# Reading an interface: a minibinder against Imm1

A tryptophan, set beside a tyrosine on a short helix, is the most distinctive residue of this site on the immunity protein Imm1 from Actinomycetes. A helical minibinder of 71 residues was edited against it. All structures and binding outcomes here were predicted by computer, and none was measured.

Target sequence: MTARTSDLLRSNDIDVRQLTPDVDLVDAIRQLSQDPELGCPWSWTLSSLRDDLPWYEQPALSVGVRDAETGALAWQDQPPMVPANGTNTEPVDYWLGGLHHTPMDAHTELPMELVLRAVAEYVRTGERPACVEWIAAR

Starting binder: DREERRRIRRIADRMLLALQRYRETRDEEELREKAEEVIEFFREDDIEDLDEFLEFLDEEDLELFLRILRR

A model of the two together, with the target as the first chain:
């Protein structure tokens, strides 16, 4: 993982439209998920900014990494959405950029393979990942 | 009502992200512009909505939010 990519992952808010070709966000997140020295679950907010919305109403994909098998997703929009098959019944601890405690809501944890697919789709499309079945957050 | 409280919470969650970005970038102007836009949004609502927004911020985040608005 390059220093530029490592610096990006320490930022808790990532605009996927501004990723340069030398940055592979999906691979960087995968490498973190496989790191036994990760220390705590990390999360990020991925955005693809729309010109017709104020900054505080932009839709976003919340992404979490716990370990090689488990991560998390939430779709932050109106209404907020969570995966239909999210496995956690309670909110779970995550740290934005590895630093700031920001729990992920109930029903957000998924197999890491699906989390990575959703991130790949979001980077490509800027739209809510279709590979996930979404339901309104409770 | 419950939908309005959820909207206020979502705006507060976005403000939390902006505050954390500032801690990384130290870009005061970016944070000030964002904070002012949020305040303007709540300016049209009653004072109770703004108070509810502020209650979602912990003590450290609230202090930073208020400080950046003072210039």
């Amino acid at each position: 993982m390059t220093a530029r990519t490592s610096d990006l992952l320490r930022s808790n808010d990532i605009d996927v439209r501004q990723l340069t070709p030398d940055v592979d966000l999906v691979d960087a997140i995968r490498q973190l998920s496989q790191d036994p020295e990760l220390g705590c679950p990390w999360s990020w907010t991925l955005s693809s900014l729309r010109d017709d919305l104020p900054w505080y109403e932009q839709p976003a994909l919340s992404v979490g990494v716990r370990d090689a098998e488990t991560g998390a997703l939430a779709w932050q929009d109106q209404p907020p959405m969570v995966p239909a098959n999210g496995t956690n019944t309670e909110p779970v601890d995550y740290w934005l950029g590895g630093l700031h405690h920001t729990p992920m809501d109930a029903h957000t944890e998924l197999p890491m393979e699906l989390v990575l697919r959703a991130v790949a789709e979001y980077v490509r499309t800027g739209e809510r990942p279709a590979c996930v079945e979404w339901i309104a957050a409770r | 009502d419950r939908e309005e409280r959820r909207r206020i919470r979502r705006i507060a969650d976005r403000m939390l992200l902006a505050l954390q970005r500032y801690r990384e970038t130290r870009d005061e102007e970016e944070l000030r512009e964002k904070a002012e836009e949020v305040i303007e949004f709540f300016r049209e609502d009653d004072i109770e909505d703004l108070d509810e927004f502020l209650e979602f911020l912990d003590e450290e985040d609230l202090e930073l939010f208020l400080r950046i608005l003072r210039r």

At the start, the binder's first two helices met the target's W55 and Y56. Its first helix also ran past target strands and loops, reaching T45, Q78, L96 and H100. Every edit was made to the binder, and each design was compared with the template, meaning the best design so far.

## 1. A18I and E37D

A18I and E37D together enhanced predicted binding. Position 18, on the first helix, still rested against target W55, now with a larger nonpolar side chain. On the second helix, the shorter D37 added a hydrogen bond to that tryptophan. Either could have outweighed the contacts lost elsewhere, and both entered the template.

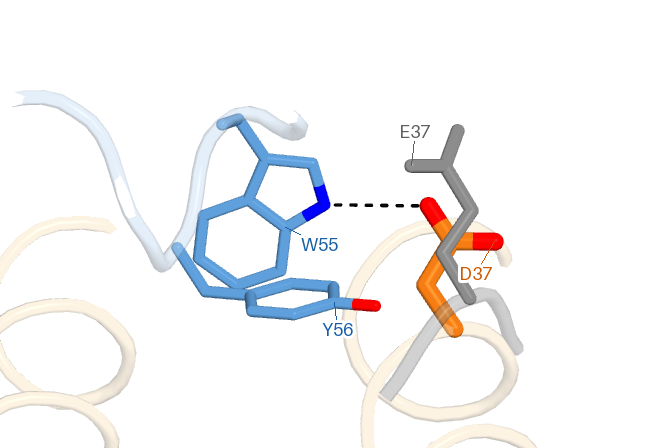
E37D near target W55 and Y56, with the old side chain gray, the new one orange and target residues blue. Dashes in these pictures mark polar contacts in a single prediction; some don't hold up in repeat predictions, and the text doesn't count them.

## 2. L17N and D37E

L17N with D37E, set against the template, gave a predicted tie. N17 left target T45 and L96 but hydrogen-bonded to target N12, while E37 lost the bond to W55. Binder M15 and K34 regained contacts with W55, perhaps compensating. The template stayed.

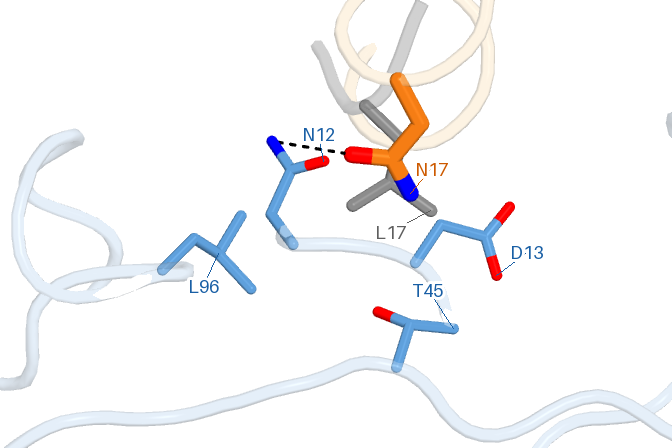
L17N with target N12, D13, T45 and L96.

## 3. L17Y and F41K

L17Y and F41K made the modelled binder less sticky toward the target. Y17 kept target N12 and D13 but lost T45 and L96. K41 still touched target Y56, though with a charged chain in place of a ring, probably a poorer partner. Neither edit was kept.

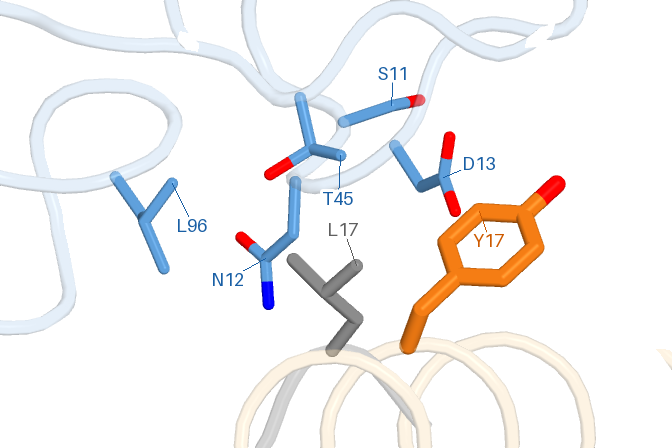
L17Y with target N12, D13, T45 and L96.

## 4. I11Y and E24R

The I11Y, E24R variant was expected to bind about as strongly as the template, which remained. Y11 lay against target Y56, which I11 had only grazed, and R24 reached target S11. Binder R7 lost its salt bridge to target E57, possibly offsetting these gains.

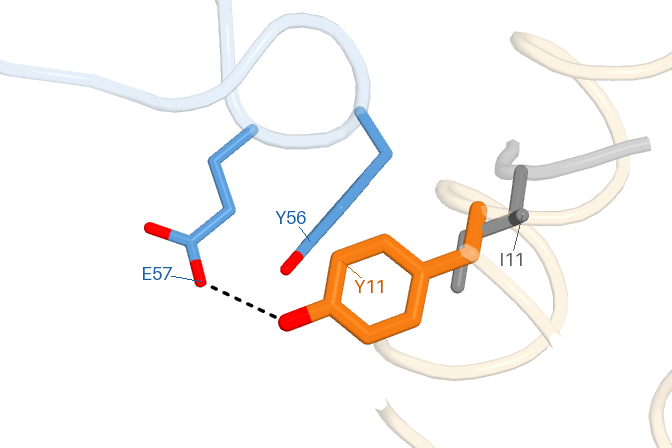
I11Y beside target Y56 and E57.

## 5. R7F and R21E

R7F and R21E greatly weakened predicted binding and were discarded. No reliable pose emerged, so only the old contacts offer clues. Binder R7 had paired with target E57, and R21 had lain near target D13. Removing positive charge beside both acids, and adding a negative one, may have been costly.

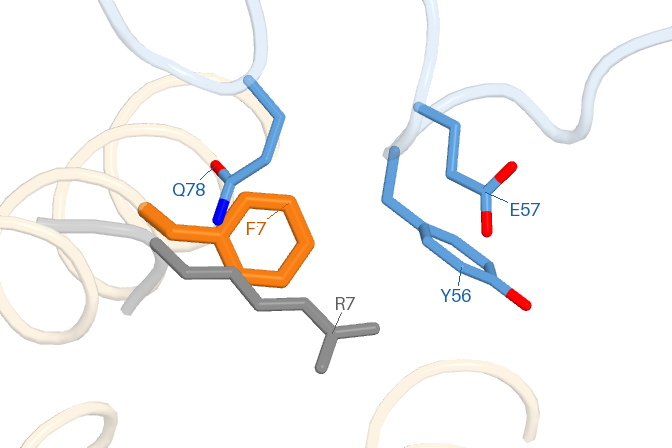
R7F with target Y56, E57 and Q78.

## 6. R10H and L62R

With R10H and L62R, computed binding improved. H10 kept a hydrogen bond to the backbone of target Q58 and nestled among E57, Q76, D77 and Q78. Binder R14 gained a bond to the backbone of target W55. Position 62, on the fourth helix, made no lasting contact, so histidine was the likelier cause, though it was not tested alone. Both edits joined the template.

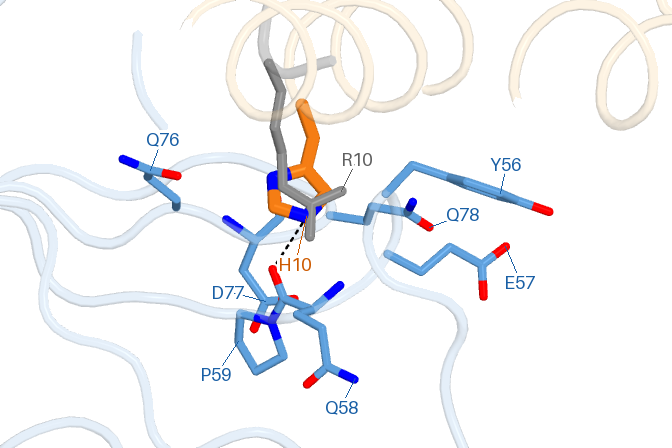
R10H among target E57, Q58, Q76, D77 and Q78.

## 7. R14K and Q20D

R14K and Q20D diminished predicted binding and were dropped. K14 still reached target Q76, but its backbone partner switched from W55 to Q58. D20 hydrogen-bonded to target N12 instead of H100. Lysine offers fewer donors than arginine and aspartate less reach than glutamine, so either could have mattered.

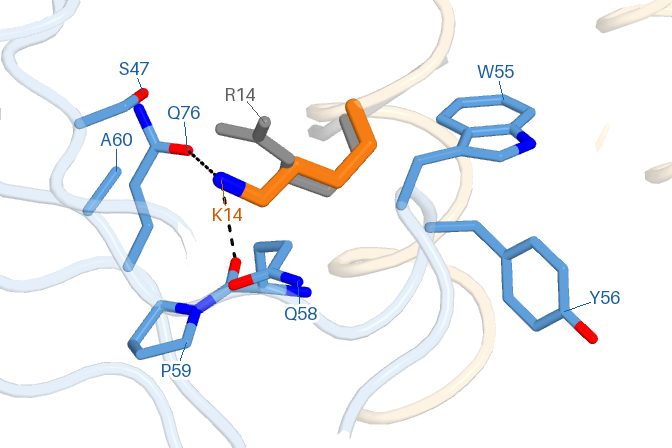
R14K with target W55, Y56, Q58 and Q76.

## 8. H10Y and F41L

H10Y with F41L lost to the template in predicted binding and was set aside. Y10 kept histidine's neighbours, and L41 still met target Y56. However, binder R14 lost its bond to target W55, and binder D37 left Y56, suggesting a looser hold on the aromatic pair.

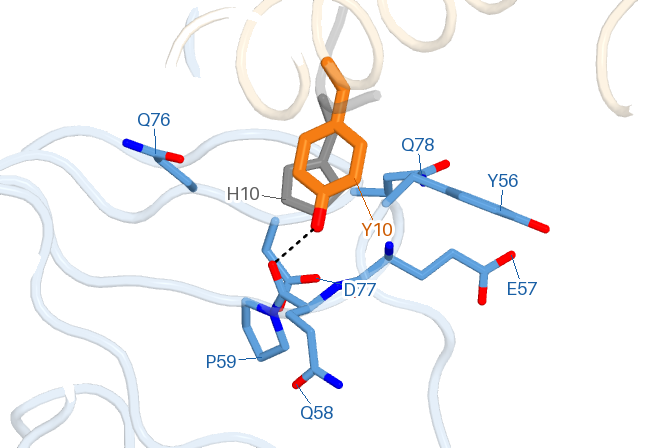
H10Y among target E57, Q58, Q76, D77 and Q78.

## 9. I18P and E24R

I18P and E24R left the modelled binder no more or less sticky, so the template stood. P18 still touched target W55, while R24 gave up a hydrogen bond to target H100. Proline usually strains a helix, and the contacts do not explain why it was tolerated.

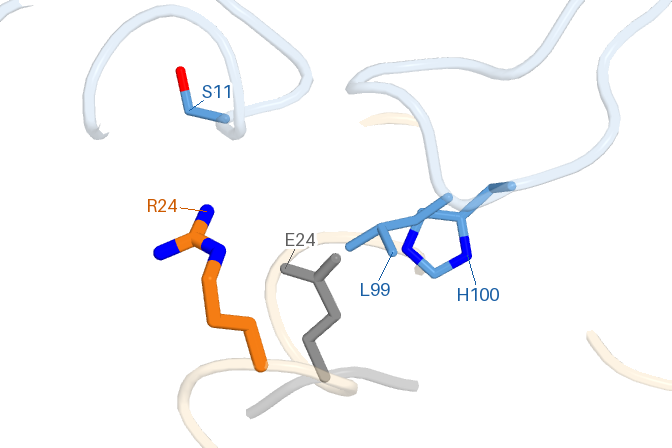
E24R near target S11, L99 and H100.

## 10. R14F and F41W

The R14F, F41W variant was predicted to bind far less strongly and was rejected. It could not be placed on the target with confidence. Phenylalanine cannot supply the hydrogen bonds R14 had made to target W55 and Q76, and tryptophan may have crowded target Y56.

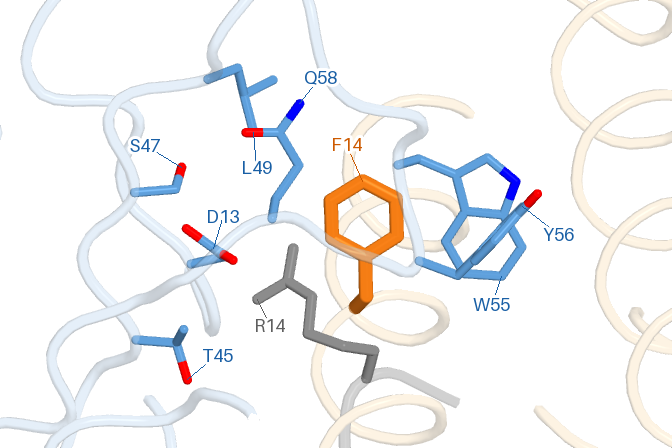
R14F with target S47, W55, Y56 and Q58.

## 11. Q20M and K34R

Q20M and K34R had no clear effect on predicted binding, and neither was adopted. M20 traded a hydrogen bond to target H100 for packing against N12, L96 and H100, apparently an even exchange. R34 leaned on target W55 as lysine had.

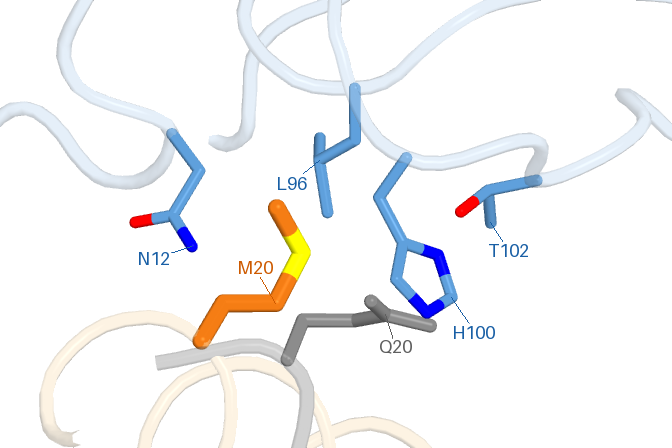
Q20M with target N12, L96 and H100.

## 12. L17E and E60D

With L17E and E60D, computed binding worsened sharply, and the template stayed. E17 hydrogen-bonded to target T45 and Q76 but brought its negative charge close to target D13. Position 60 lay outside the interface, making repulsion at position 17 the more plausible explanation.

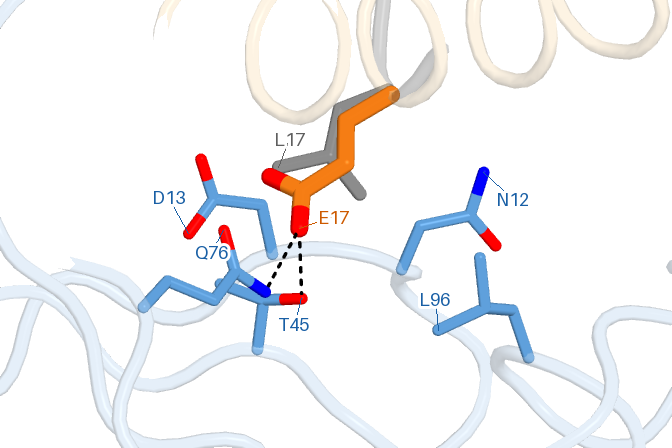
L17E near target D13, T45 and Q76.

## 13. H10K and F41I

H10K and F41I diminished predicted binding and were not kept. K10 formed a salt bridge with target D77 but lost Q76 and the bond to Q58. I41 touched target Y56 without an aromatic face. A new charge pair was evidently not enough to make up for replacing both rings.

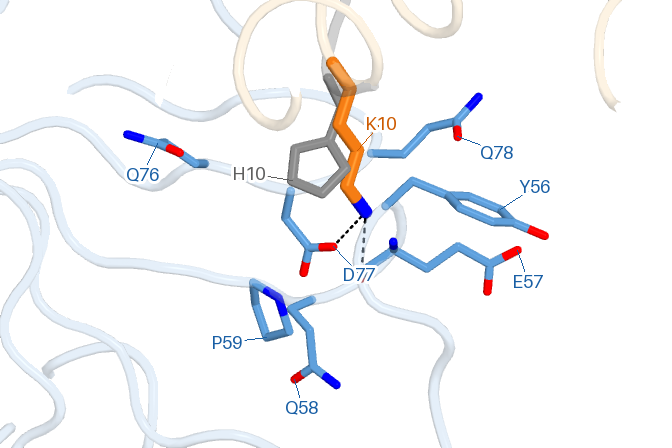
H10K with target E57, Q58, Q76, D77 and Q78.

## 14. R9M and K34V

R9M with K34V left the template far ahead in predicted binding, and both were discarded. M9 lost the salt bridge to target D105, while V34 still touched target W55. The binder shifted, pulling its H10 from target E57 and Q58, perhaps because a charged anchor was gone.

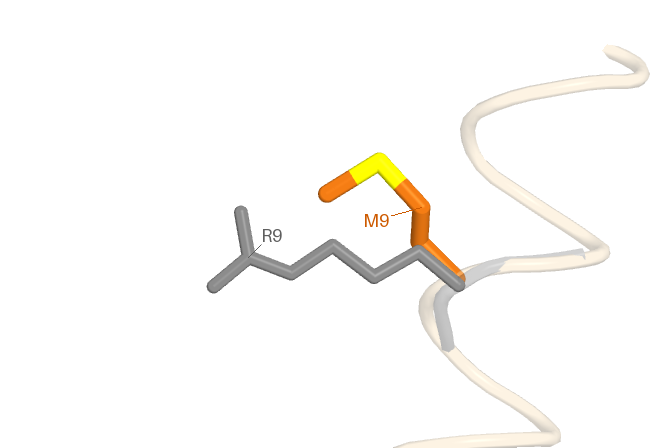
R9M, with the old binder laid onto the new pose and no target residue close enough to draw.

## 15. R14T and L17H

R14T and L17H made the modelled binder much less sticky and were dropped. No trustworthy complex was obtained. Threonine was probably too short to span target W55 and Q76 as arginine had, and histidine may have fitted poorly against target T45.

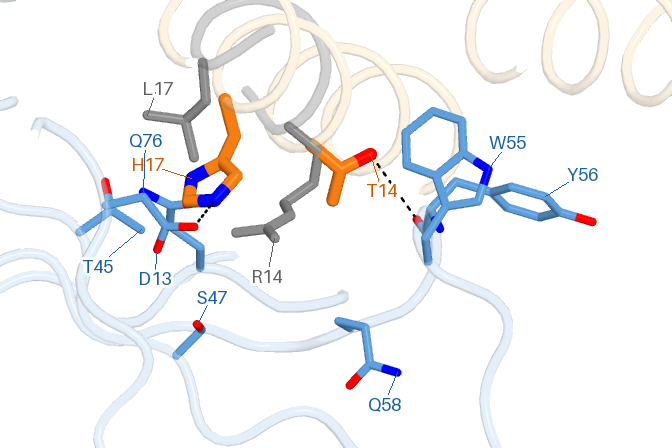
R14T and L17H with target D13, T45, W55, Y56 and Q76.

## 16. R7W and R9H

The R7W, R9H variant was expected to bind less strongly, so the template remained. W7 added contacts with target E57 and Q78, but H9 could not maintain the salt bridge to target D105. Both edits removed positive charge from an acidic neighbourhood, which may explain the decline.

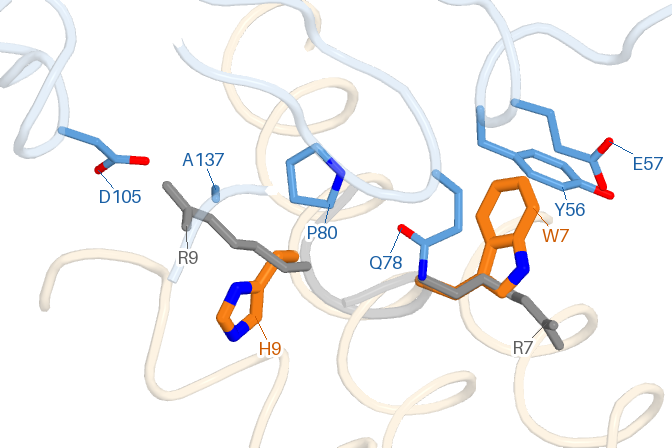
R7W and R9H with target E57, Q78 and D105.

## 17. Q20R and F41Y

Q20R and F41Y improved predicted binding and entered the template. R20 gave up the hydrogen bond to target H100 and lay along both L96 and H100. Y41 kept a ring against target Y56 while adding a hydroxyl. M20 had packed similarly without a gain, so the contacts alone do not settle which edit helped.

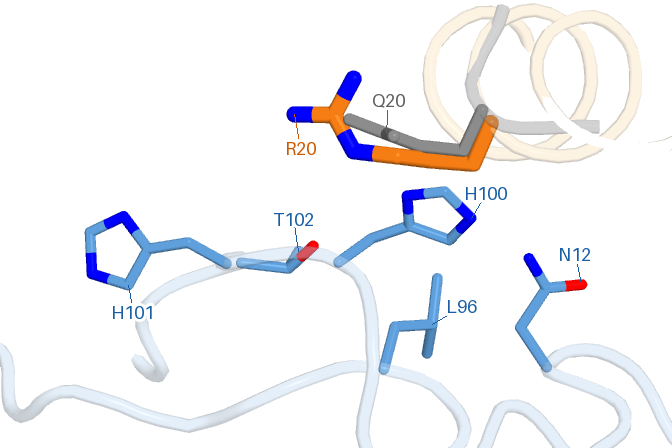
Q20R with target N12, L96 and H100.

## 18. E3R and I39V

With E3R and I39V, computed binding held, and the template was unchanged. Neither position, on the first and second helices respectively, touched the target consistently before or after, which probably explains the tie.

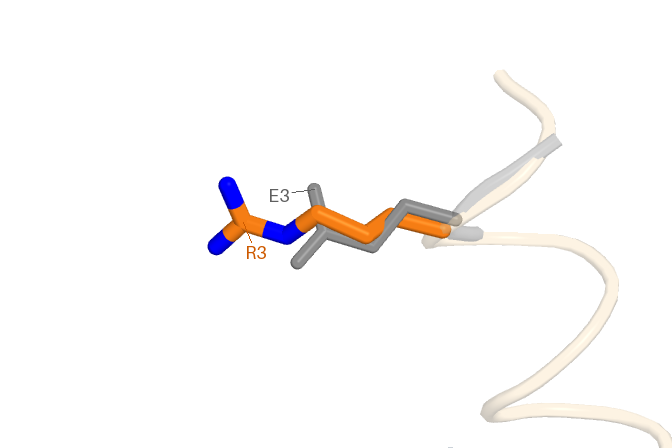
E3R, with no target residue close enough to draw.

## 19. E3R and R20D

E3R and R20D greatly diminished predicted binding and were rejected. D20 hydrogen-bonded to target N12 and H100 but lost L96, and binder H10 slipped from target E57 and D77. Since E3R had seemed harmless in design 18, the short, acidic D20 was the likely cause.

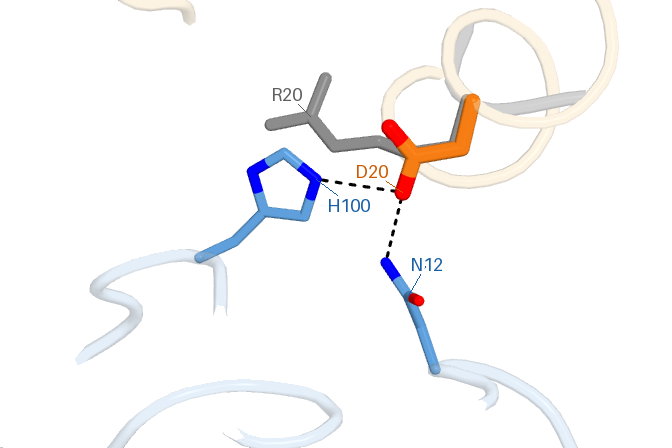
R20D near target N12 and H100, with the old binder laid onto the new pose.

## What the target wants

Design 17 was the best overall, carrying R10H, A18I, Q20R, E37D, F41Y and L62R. Its interface was modelled confidently, and its predicted binding was far better than that of the start.

Final binder: DREERRRIRHIADRMLLILRRYRETRDEEELREKAEDVIEYFREDDIEDLDEFLEFLDEEDRELFLRILRR

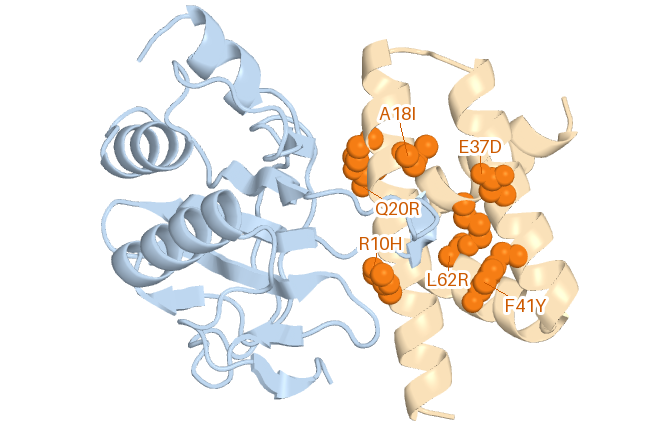
The final complex, with the target pale blue, the binder pale orange and side chains that differ from the start as orange spheres.

Because edits came in pairs, preferences at single positions are inferences. The predictions favor enclosing target W55 with binder M15, I18, K34 and V38, with D37 supplying a hydrogen bond. Against target Y56, they favor tyrosine or phenylalanine at position 41. Binder R14 linked target W55, Y56 and Q76, and every design replacing it fared worse. At position 10, compact histidine appeared to suit the pocket between target E57 and Q78.

The predictions also favor keeping binder R7, R9 and R21 near the target's acids, with R9 pairing with D105 and R21 with D13. Position 20 seemed to need a long side chain, preferably arginine, across target L96 and H100. Position 17 accepted leucine or asparagine. The choices to avoid are acids at 17 and 20, rings at 7 and 17, and nonaromatic or oversized residues at 41.